Substitutions in a minibinder against an ArsR family regulator

The target is a DNA-binding transcriptional regulator of the ArsR family from Actinomycetes.

Target sequence: MAALDVLADPSRRHIVELVSGGELNASAIAAHFDFSRPAVSQHLAILVDGGVLDVRRAGTRRYFRLNPASLTEAGDWLQAQASRWTRVLDALESALDEGEI

Starting minibinder: SKEKEKLKAKARAISKRARKKLAKMKKVFKQFLYYSDKFMDILENSPEDDEDANEALVKLLSKLIDIDQDLEERAKDITKELEKLFKVLKKIQ

The two are predicted to dock like this:
Amino acid sequence: MAALDVLADPSRRHIVELVSGGELNASAIAAHFDFSRPAVSQHLAILVDGGVLDVRRAGTRRYFRLNPASLTEAGDWLQAQASRWTRVLDALESALDEGEI
Amino acid sequence: SKEKEKLKAKARAISKRARKKLAKMKKVFKQFLYYSDKFMDILENSPEDDEDANEALVKLLSKLIDIDQDLEERAKDITKELEKLFKVLKKIQ
Repeated sequence: MAALDVLADPSRRHIVELVSGGELNASAIAAHFDFSRPAVSQHLAILVDGGVLDVRRAGTRRYFRLNPASLTEAGDWLQAQASRWTRVLDALESALDEGEI
Repeated sequence: SKEKEKLKAKARAISKRARKKLAKMKKVFKQFLYYSDKFMDILENSPEDDEDANEALVKLLSKLIDIDQDLEERAKDITKELEKLFKVLKKIQ
């Protein structure tokens, strides 16, 4: 999941709110703002890189939507890491108790 | 030797601290899973034009980002403890 600073920007929060109602292309998103197309593209790139949005291509257009897969991936990674650390600490304590080290 | 027993005592102390931090991280991780499940439920079961649902999705996402940042900090702390632990173990050998 992206760091908090990705959504600290009000414009990026507004973009997320817009795409919560369904995917939108960059032009549709830009229509809600007064800033330039390169600025919109920069915000979208930050949101995609941060894992908040996903992008799919349909011909020459790109459509942006919420990325729920990043939540599943983060959760799976955290669970695996916690299990690994538990096993390492268990093995160490056993070795110390048994005099193996 | 007395030095080796002091190092073993230090390793046990570090291990105990790491376990406490891991237990706390697991509690925070349960909150992450709870809010993630709520997020997915709303996303899957609400019409796209439901403004209240869309507002809830944004709030849940913001909360999940905060929790994820907390988990990242906790993971860094545990990693630091494990690094200390391995340094002590290297001295025991």

All structures and binding outcomes here come from computation, and none has been measured.

Round 1 introduces L22F/D68Y, which ranks lower than the starting design, so that design remains the reference. In the binder's first helix, Phe22 keeps leucine's contacts with target Ala82 and Trp85 but loses Thr86, as does binder Lys26. In the second helix, Tyr68 reaches target Leu78 as well as Met1. The ring at position 22 may fit poorly, although neither substitution is isolated.

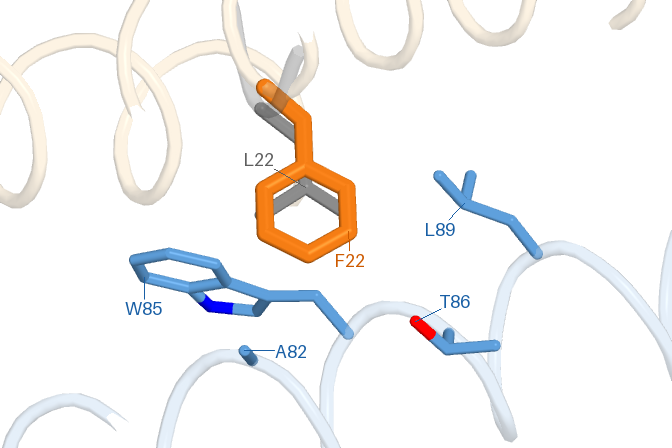
L22F with target Ala82, Trp85 and Thr86, showing the old side chain in gray, the new in orange and target residues in blue. Each close-up shows one of several predicted models, with close polar atoms joined by dashes; the text goes by what most predictions agree on, which may be fewer bonds.

In round 2, M40L ranks about level with the reference and is not kept. Either side chain at this first-helix position rests against target Pro68, suggesting that both supply adequate nonpolar surface.

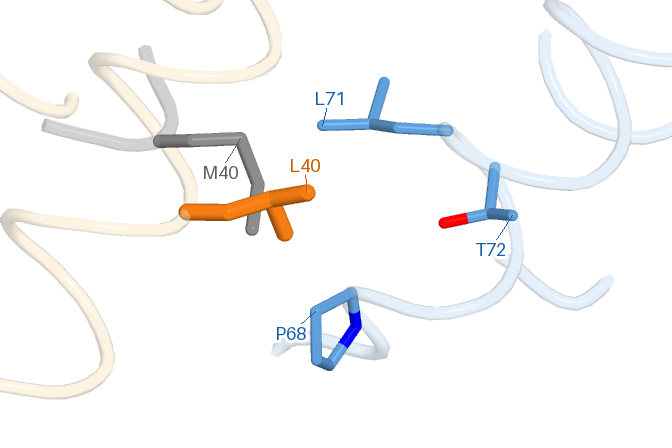
M40L with target Pro68, Leu71 and Thr72.

Round 3, A11L/N54Y, leaves the ranking essentially unchanged and is set aside. Binder Leu11 meets target Leu96 more fully than alanine does, while position 54 shifts from target Ser20 to Glu17. Losses elsewhere, including binder Arg19's hydrogen bond to the target Leu89 backbone, may offset any gain.

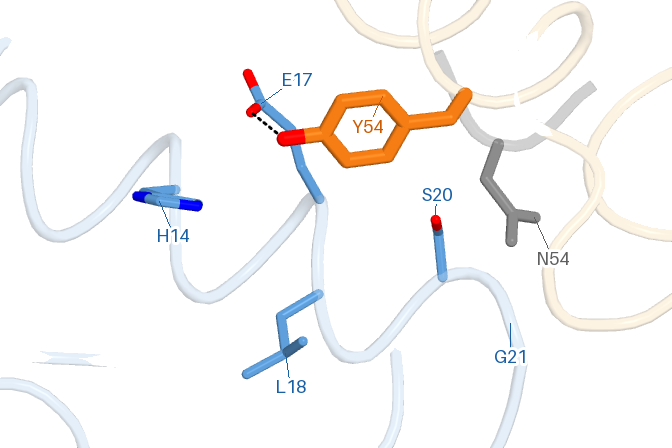
N54Y with target Glu17, Ser20 and Gly21.

In round 4, L22T/E72Y is strongly disfavored by the calculation. Binder Thr22 retains target Ala82 but gives up Trp85 and Thr86, and second-helix Tyr72 finds no stable partner where glutamate grazed target Met1. Together with round 1, this suggests that leucine fits position 22 better than a short polar group or a rigid ring.

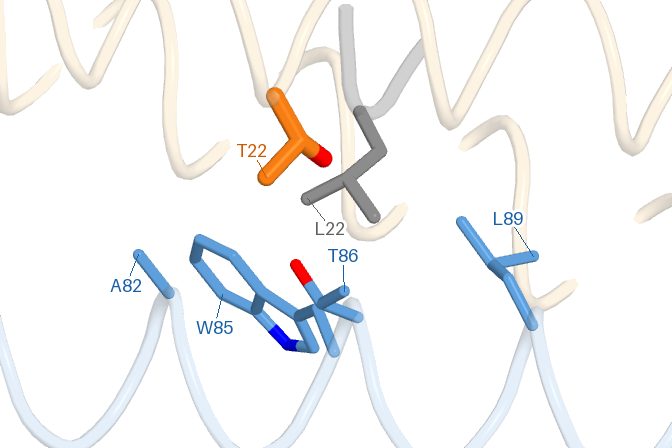
L22T with target Ala82, Trp85 and Thr86.

Round 5 makes the second-helix substitution T79E, which ranks higher and becomes the reference. Threonine only brushes target Trp85, whereas the longer glutamate lies against it and forms a hydrogen bond. The gain plausibly comes from engaging both the flat surface of the indole and its NH group.

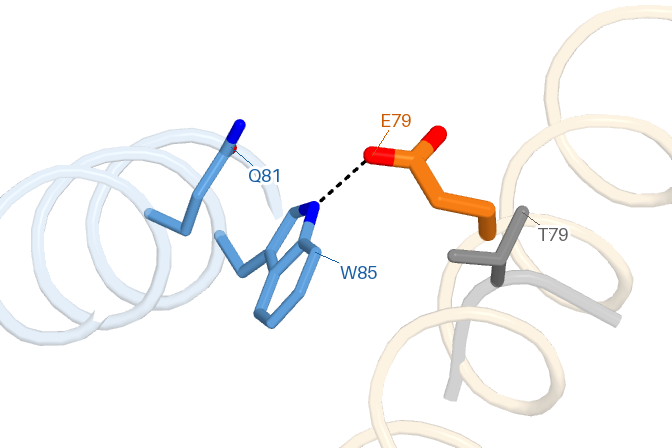
T79E with target Gln81 and Trp85.

A75F, in round 6, ranks lower. Binder Ala75 touches target Trp85, and phenylalanine extends this to Trp77 and Gln81, but binder Glu79, one turn away, loses its hydrogen bond to the indole. The added bulk probably disturbs an arrangement worth more than the new contacts.

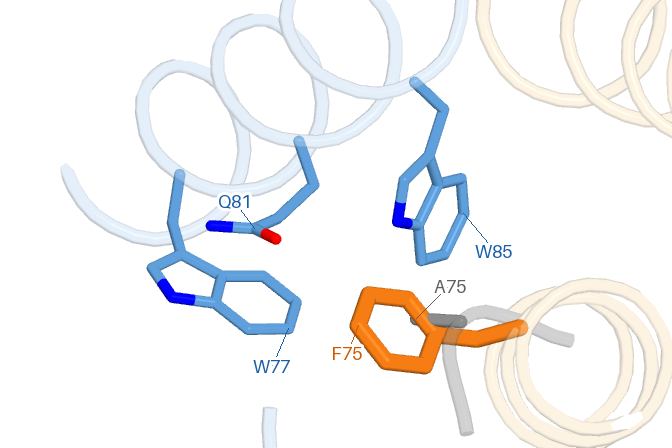
A75F with target Trp77, Gln81 and Trp85.

Round 7 tests E48D/Q69N, which is neither favored nor disfavored and is not retained. In the binder's loop, Asp48 preserves the contact with target Gly21, while the shorter Asn69 in the second helix largely withdraws from target Leu4. Both substitutions conserve the side chain's chemistry, which may explain the tolerance.

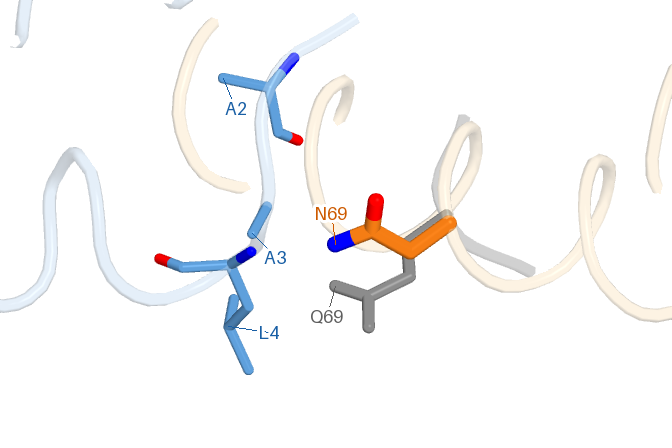
Q69N with target Ala2, Ala3 and Leu4.

In round 8, the first-helix pair M25Y/S36K ranks far higher and joins T79E in the reference. Where methionine meets only target Trp85, Tyr25 also covers Leu78 and Ala82 and hydrogen-bonds to the Leu78 backbone. Binder Lys36 lies along target Leu71, which serine scarcely reaches. The pose shifts too, bringing binder Phe32 onto target Gly75 and Leu78 while binder Glu48 leaves target Gly21. Fuller coverage of this nonpolar face is a likely cause, but the credit cannot be divided between the substitutions.

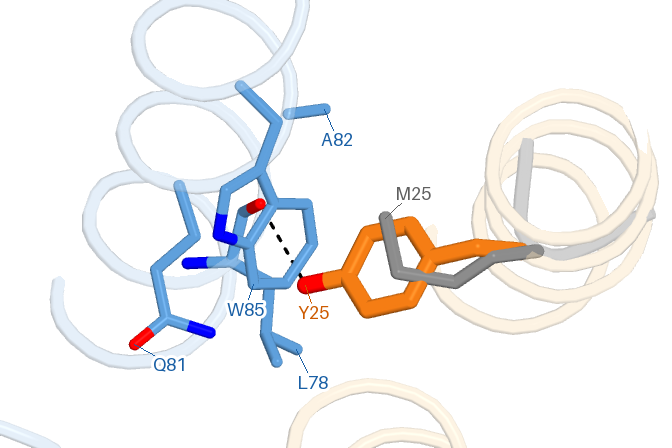
M25Y with target Leu78, Ala82 and Trp85, the old binder superimposed on the new pose.

Round 9 combines L61K/E72D/L89A in the second helix and ranks far lower. Binder Lys61 keeps target Val16 but trades Ser20 and Leu71 for Leu66. Binder Ala89 hardly reaches target Leu92, the former leucine's partner, and binder Asp72 has no lasting contact. Placing a charge in one nonpolar patch and removing bulk from another could both be costly.

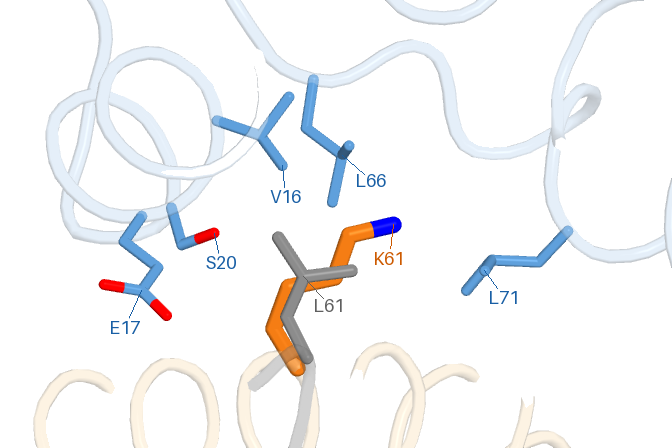
L61K with target Val16, Ser20, Leu66 and Leu71.

K36E/L57M/Q69E, in round 10, is heavily disfavored. Binder Glu36 still meets target Leu71, and binder Met57, like leucine, only skims target Ser20. Binder Glu69 gains a salt bridge to target Arg13, but binder Ser62 loses its hydrogen bonds to target Arg13 and Glu17, and binder Leu61 leaves target Leu71. These losses, or added negative charge against an acidic target, may outweigh the new bridge.

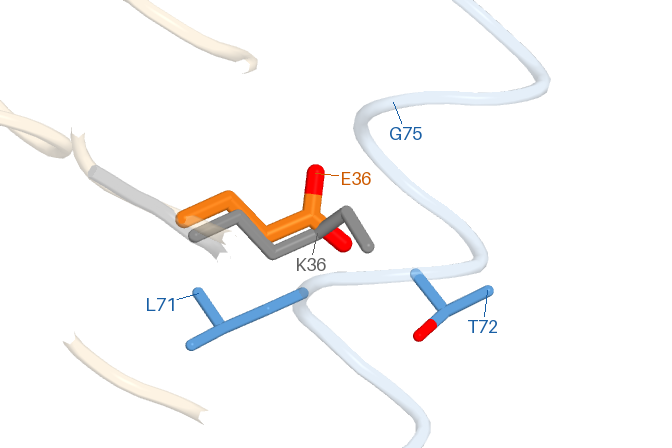
K36E with target Leu71, Thr72 and Gly75.

Round 11 introduces Y25F/L64V/L82K, which ranks on a par with the reference and is not adopted. Binder Phe25 lacks the backbone hydrogen bond but still covers target Leu78, Ala82 and Trp85, hinting that the ring matters more than the hydroxyl. Binder Val64 recedes from target Leu71, and binder Lys82 leaves target Trp85 and Leu89 to sit near the like-charged Arg84. The contacts do not explain why this costs so little.

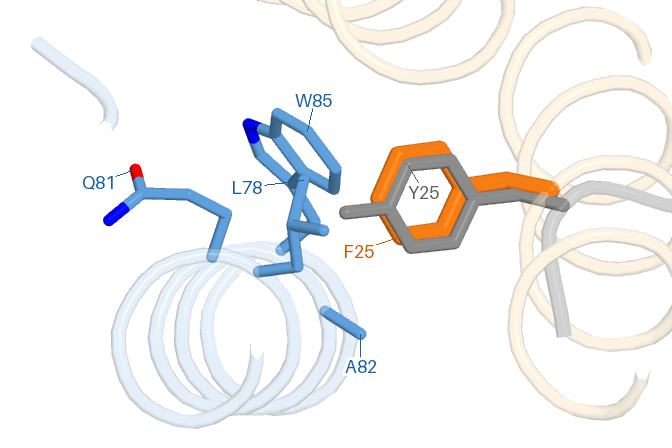
Y25F with target Leu78, Ala82 and Trp85.

In round 12, D66E/E72K ranks much lower. Second-helix Asp66 forms a salt bridge with target Arg13 that glutamate fails to keep. Binder Lys72 replaces an acid near target Asp5, hydrogen-bonds to the target Met1 backbone and touches Trp77. Since those changes look helpful, the lost bridge or the accompanying shift in pose is the likelier cause.

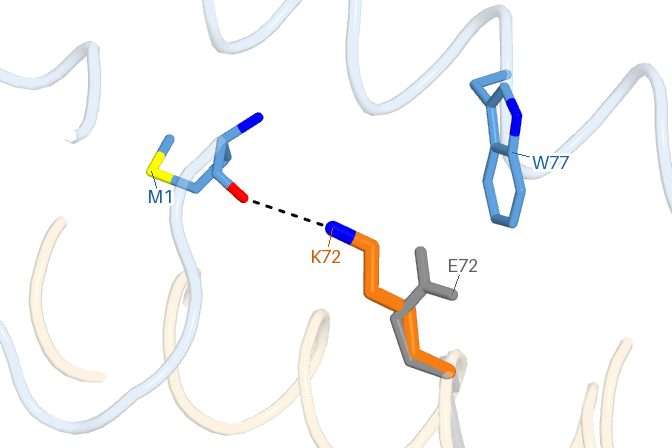
E72K with target Met1 and Trp77, the old binder superimposed on the new pose.

Round 13, Q69F/E72I, makes no appreciable difference to the ranking, and the reference stands. Binder Phe69 settles against target Leu7 and Ala8, which glutamine only grazes, and binder Ile72 exchanges the repulsion near target Asp5 for contact with Ala2 and Trp77. Binder Lys26 leaves target Ala82, but it is unclear why the added nonpolar contact brings no gain.

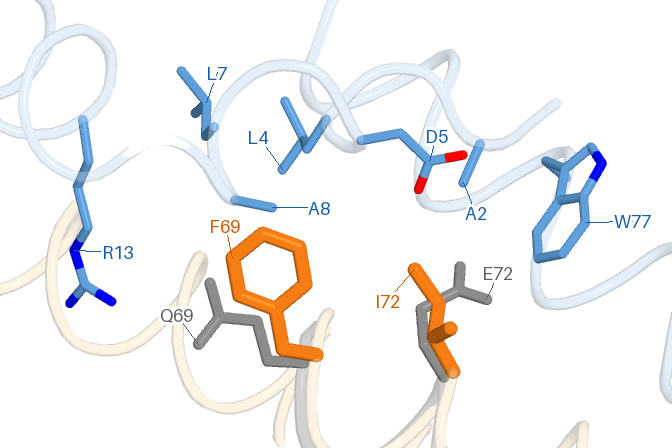
Q69F/E72I with target Ala2, Asp5, Leu7, Ala8 and Trp77.

A75G, in round 14, ranks about the same and is dropped. Removing the methyl group nearly abolishes this position's contact with target Trp85, so that contact appears to contribute little. Position 75 seems to tolerate losing bulk better than gaining it.

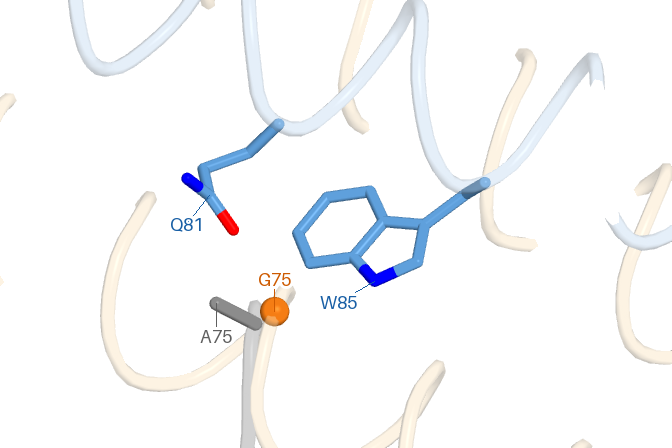
A75G with target Gln81 and Trp85.

Round 15 tests S15I/A75G, which ranks alongside the reference without replacing it. In the first helix, Ile15 gives up serine's hydrogen bond to target Glu93 but stays against that residue and adds Leu89, perhaps an even exchange. Binder Gly75 again makes only marginal contact with target Trp85.

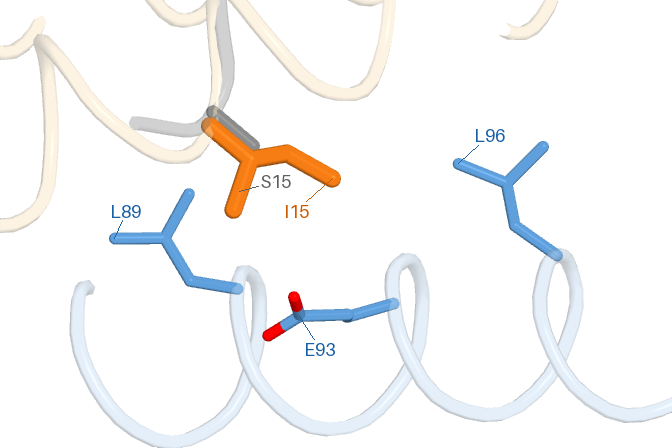
S15I with target Leu89, Glu93 and Leu96.

In round 16, Q69F alone is neutral in the calculation and is not kept. As in round 13, the ring lies on target Leu7 and Ala8 while binder Lys26 loses target Ala82. Covering this patch is apparently insufficient by itself.

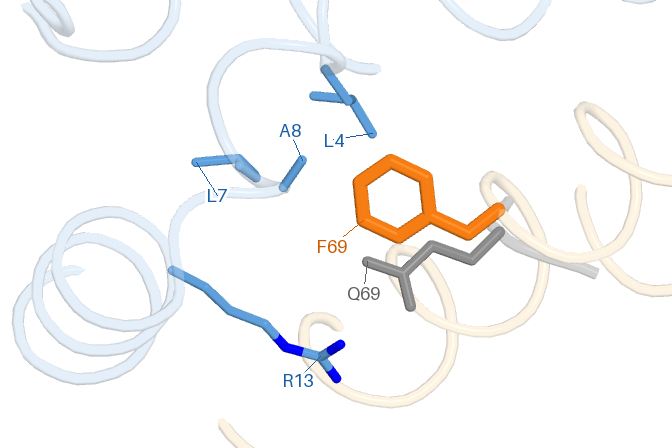
Q69F with target Leu4, Leu7, Ala8 and Arg13.

Round 17 introduces D68Y/Q69F/K80A, which is favored by the calculation and becomes the reference. Binder Asp68 touches only target Leu4, whereas Tyr68 also reaches Ala2, Asp5, Ala74 and Leu78 and hydrogen-bonds to Asp5. Binder Phe69 lies against target Asp5, Leu7 and Ala8, and position 80 stays out of steady contact. Because Q69F alone is neutral, Tyr68 is the likeliest contributor, spanning the target's N-terminal segment and its Leu78 helix. It is never isolated, however, and also appears in the lower-ranked pair of round 1, so any benefit may depend on context.

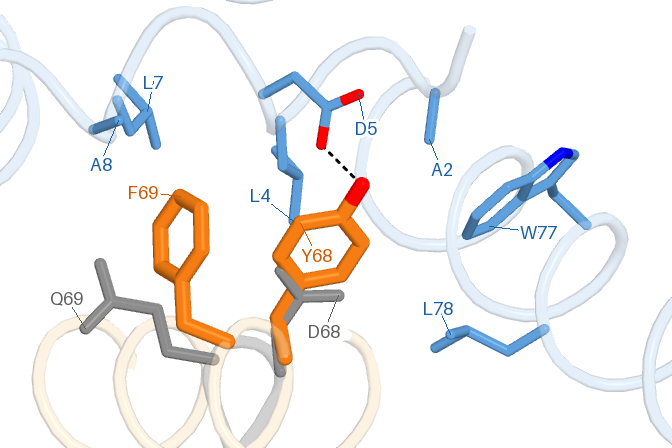
D68Y/Q69F with target Ala2, Leu4, Asp5, Leu7, Ala8 and Leu78.

The best design overall carries M25Y/S36K/D68Y/Q69F/T79E/K80A. It ranks far higher than the start, and its interface is predicted with confidence.

Final sequence: SKEKEKLKAKARAISKRARKKLAKYKKVFKQFLYYKDKFMDILENSPEDDEDANEALVKLLSKLIDIYFDLEERAKDIEAELEKLFKVLKKIQ

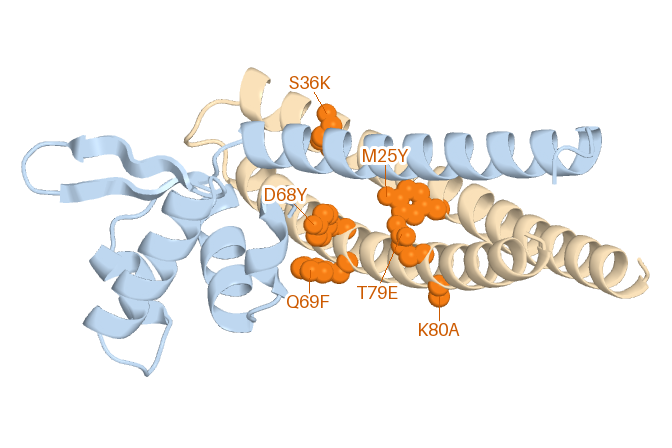
The final complex, with the target pale blue, the binder pale orange and side chains that differ from the start as orange spheres.

The predictions favor a binder that covers the target's nonpolar face from Leu71 through Leu78 and Trp85 to Leu92. On the binder's first helix, this means leucine at 22, an aromatic ring at 25 and, alongside it, lysine at 36. On the second, they favor leucines at 61 and 89, glutamate at 79 to hydrogen-bond with target Trp85, a small residue at 75, and tyrosine at 68 accompanied by phenylalanine at 69. Binder Ser62 and Asp66 supply polar partners around target Arg13. Binder Arg12 and Arg19 form modelled salt bridges with the target's acidic C-terminal region, although neither is varied.

The calculation disfavors a bulky ring at binder position 75. With less certainty, because these substitutions come in combinations, it also argues against threonine or phenylalanine at 22, lysine at 61, alanine at 89, a longer acid at 66, and new acids at 36 and 69. Extra contacts alone do not ensure better predicted binding, especially when existing hydrogen bonds or salt bridges are lost.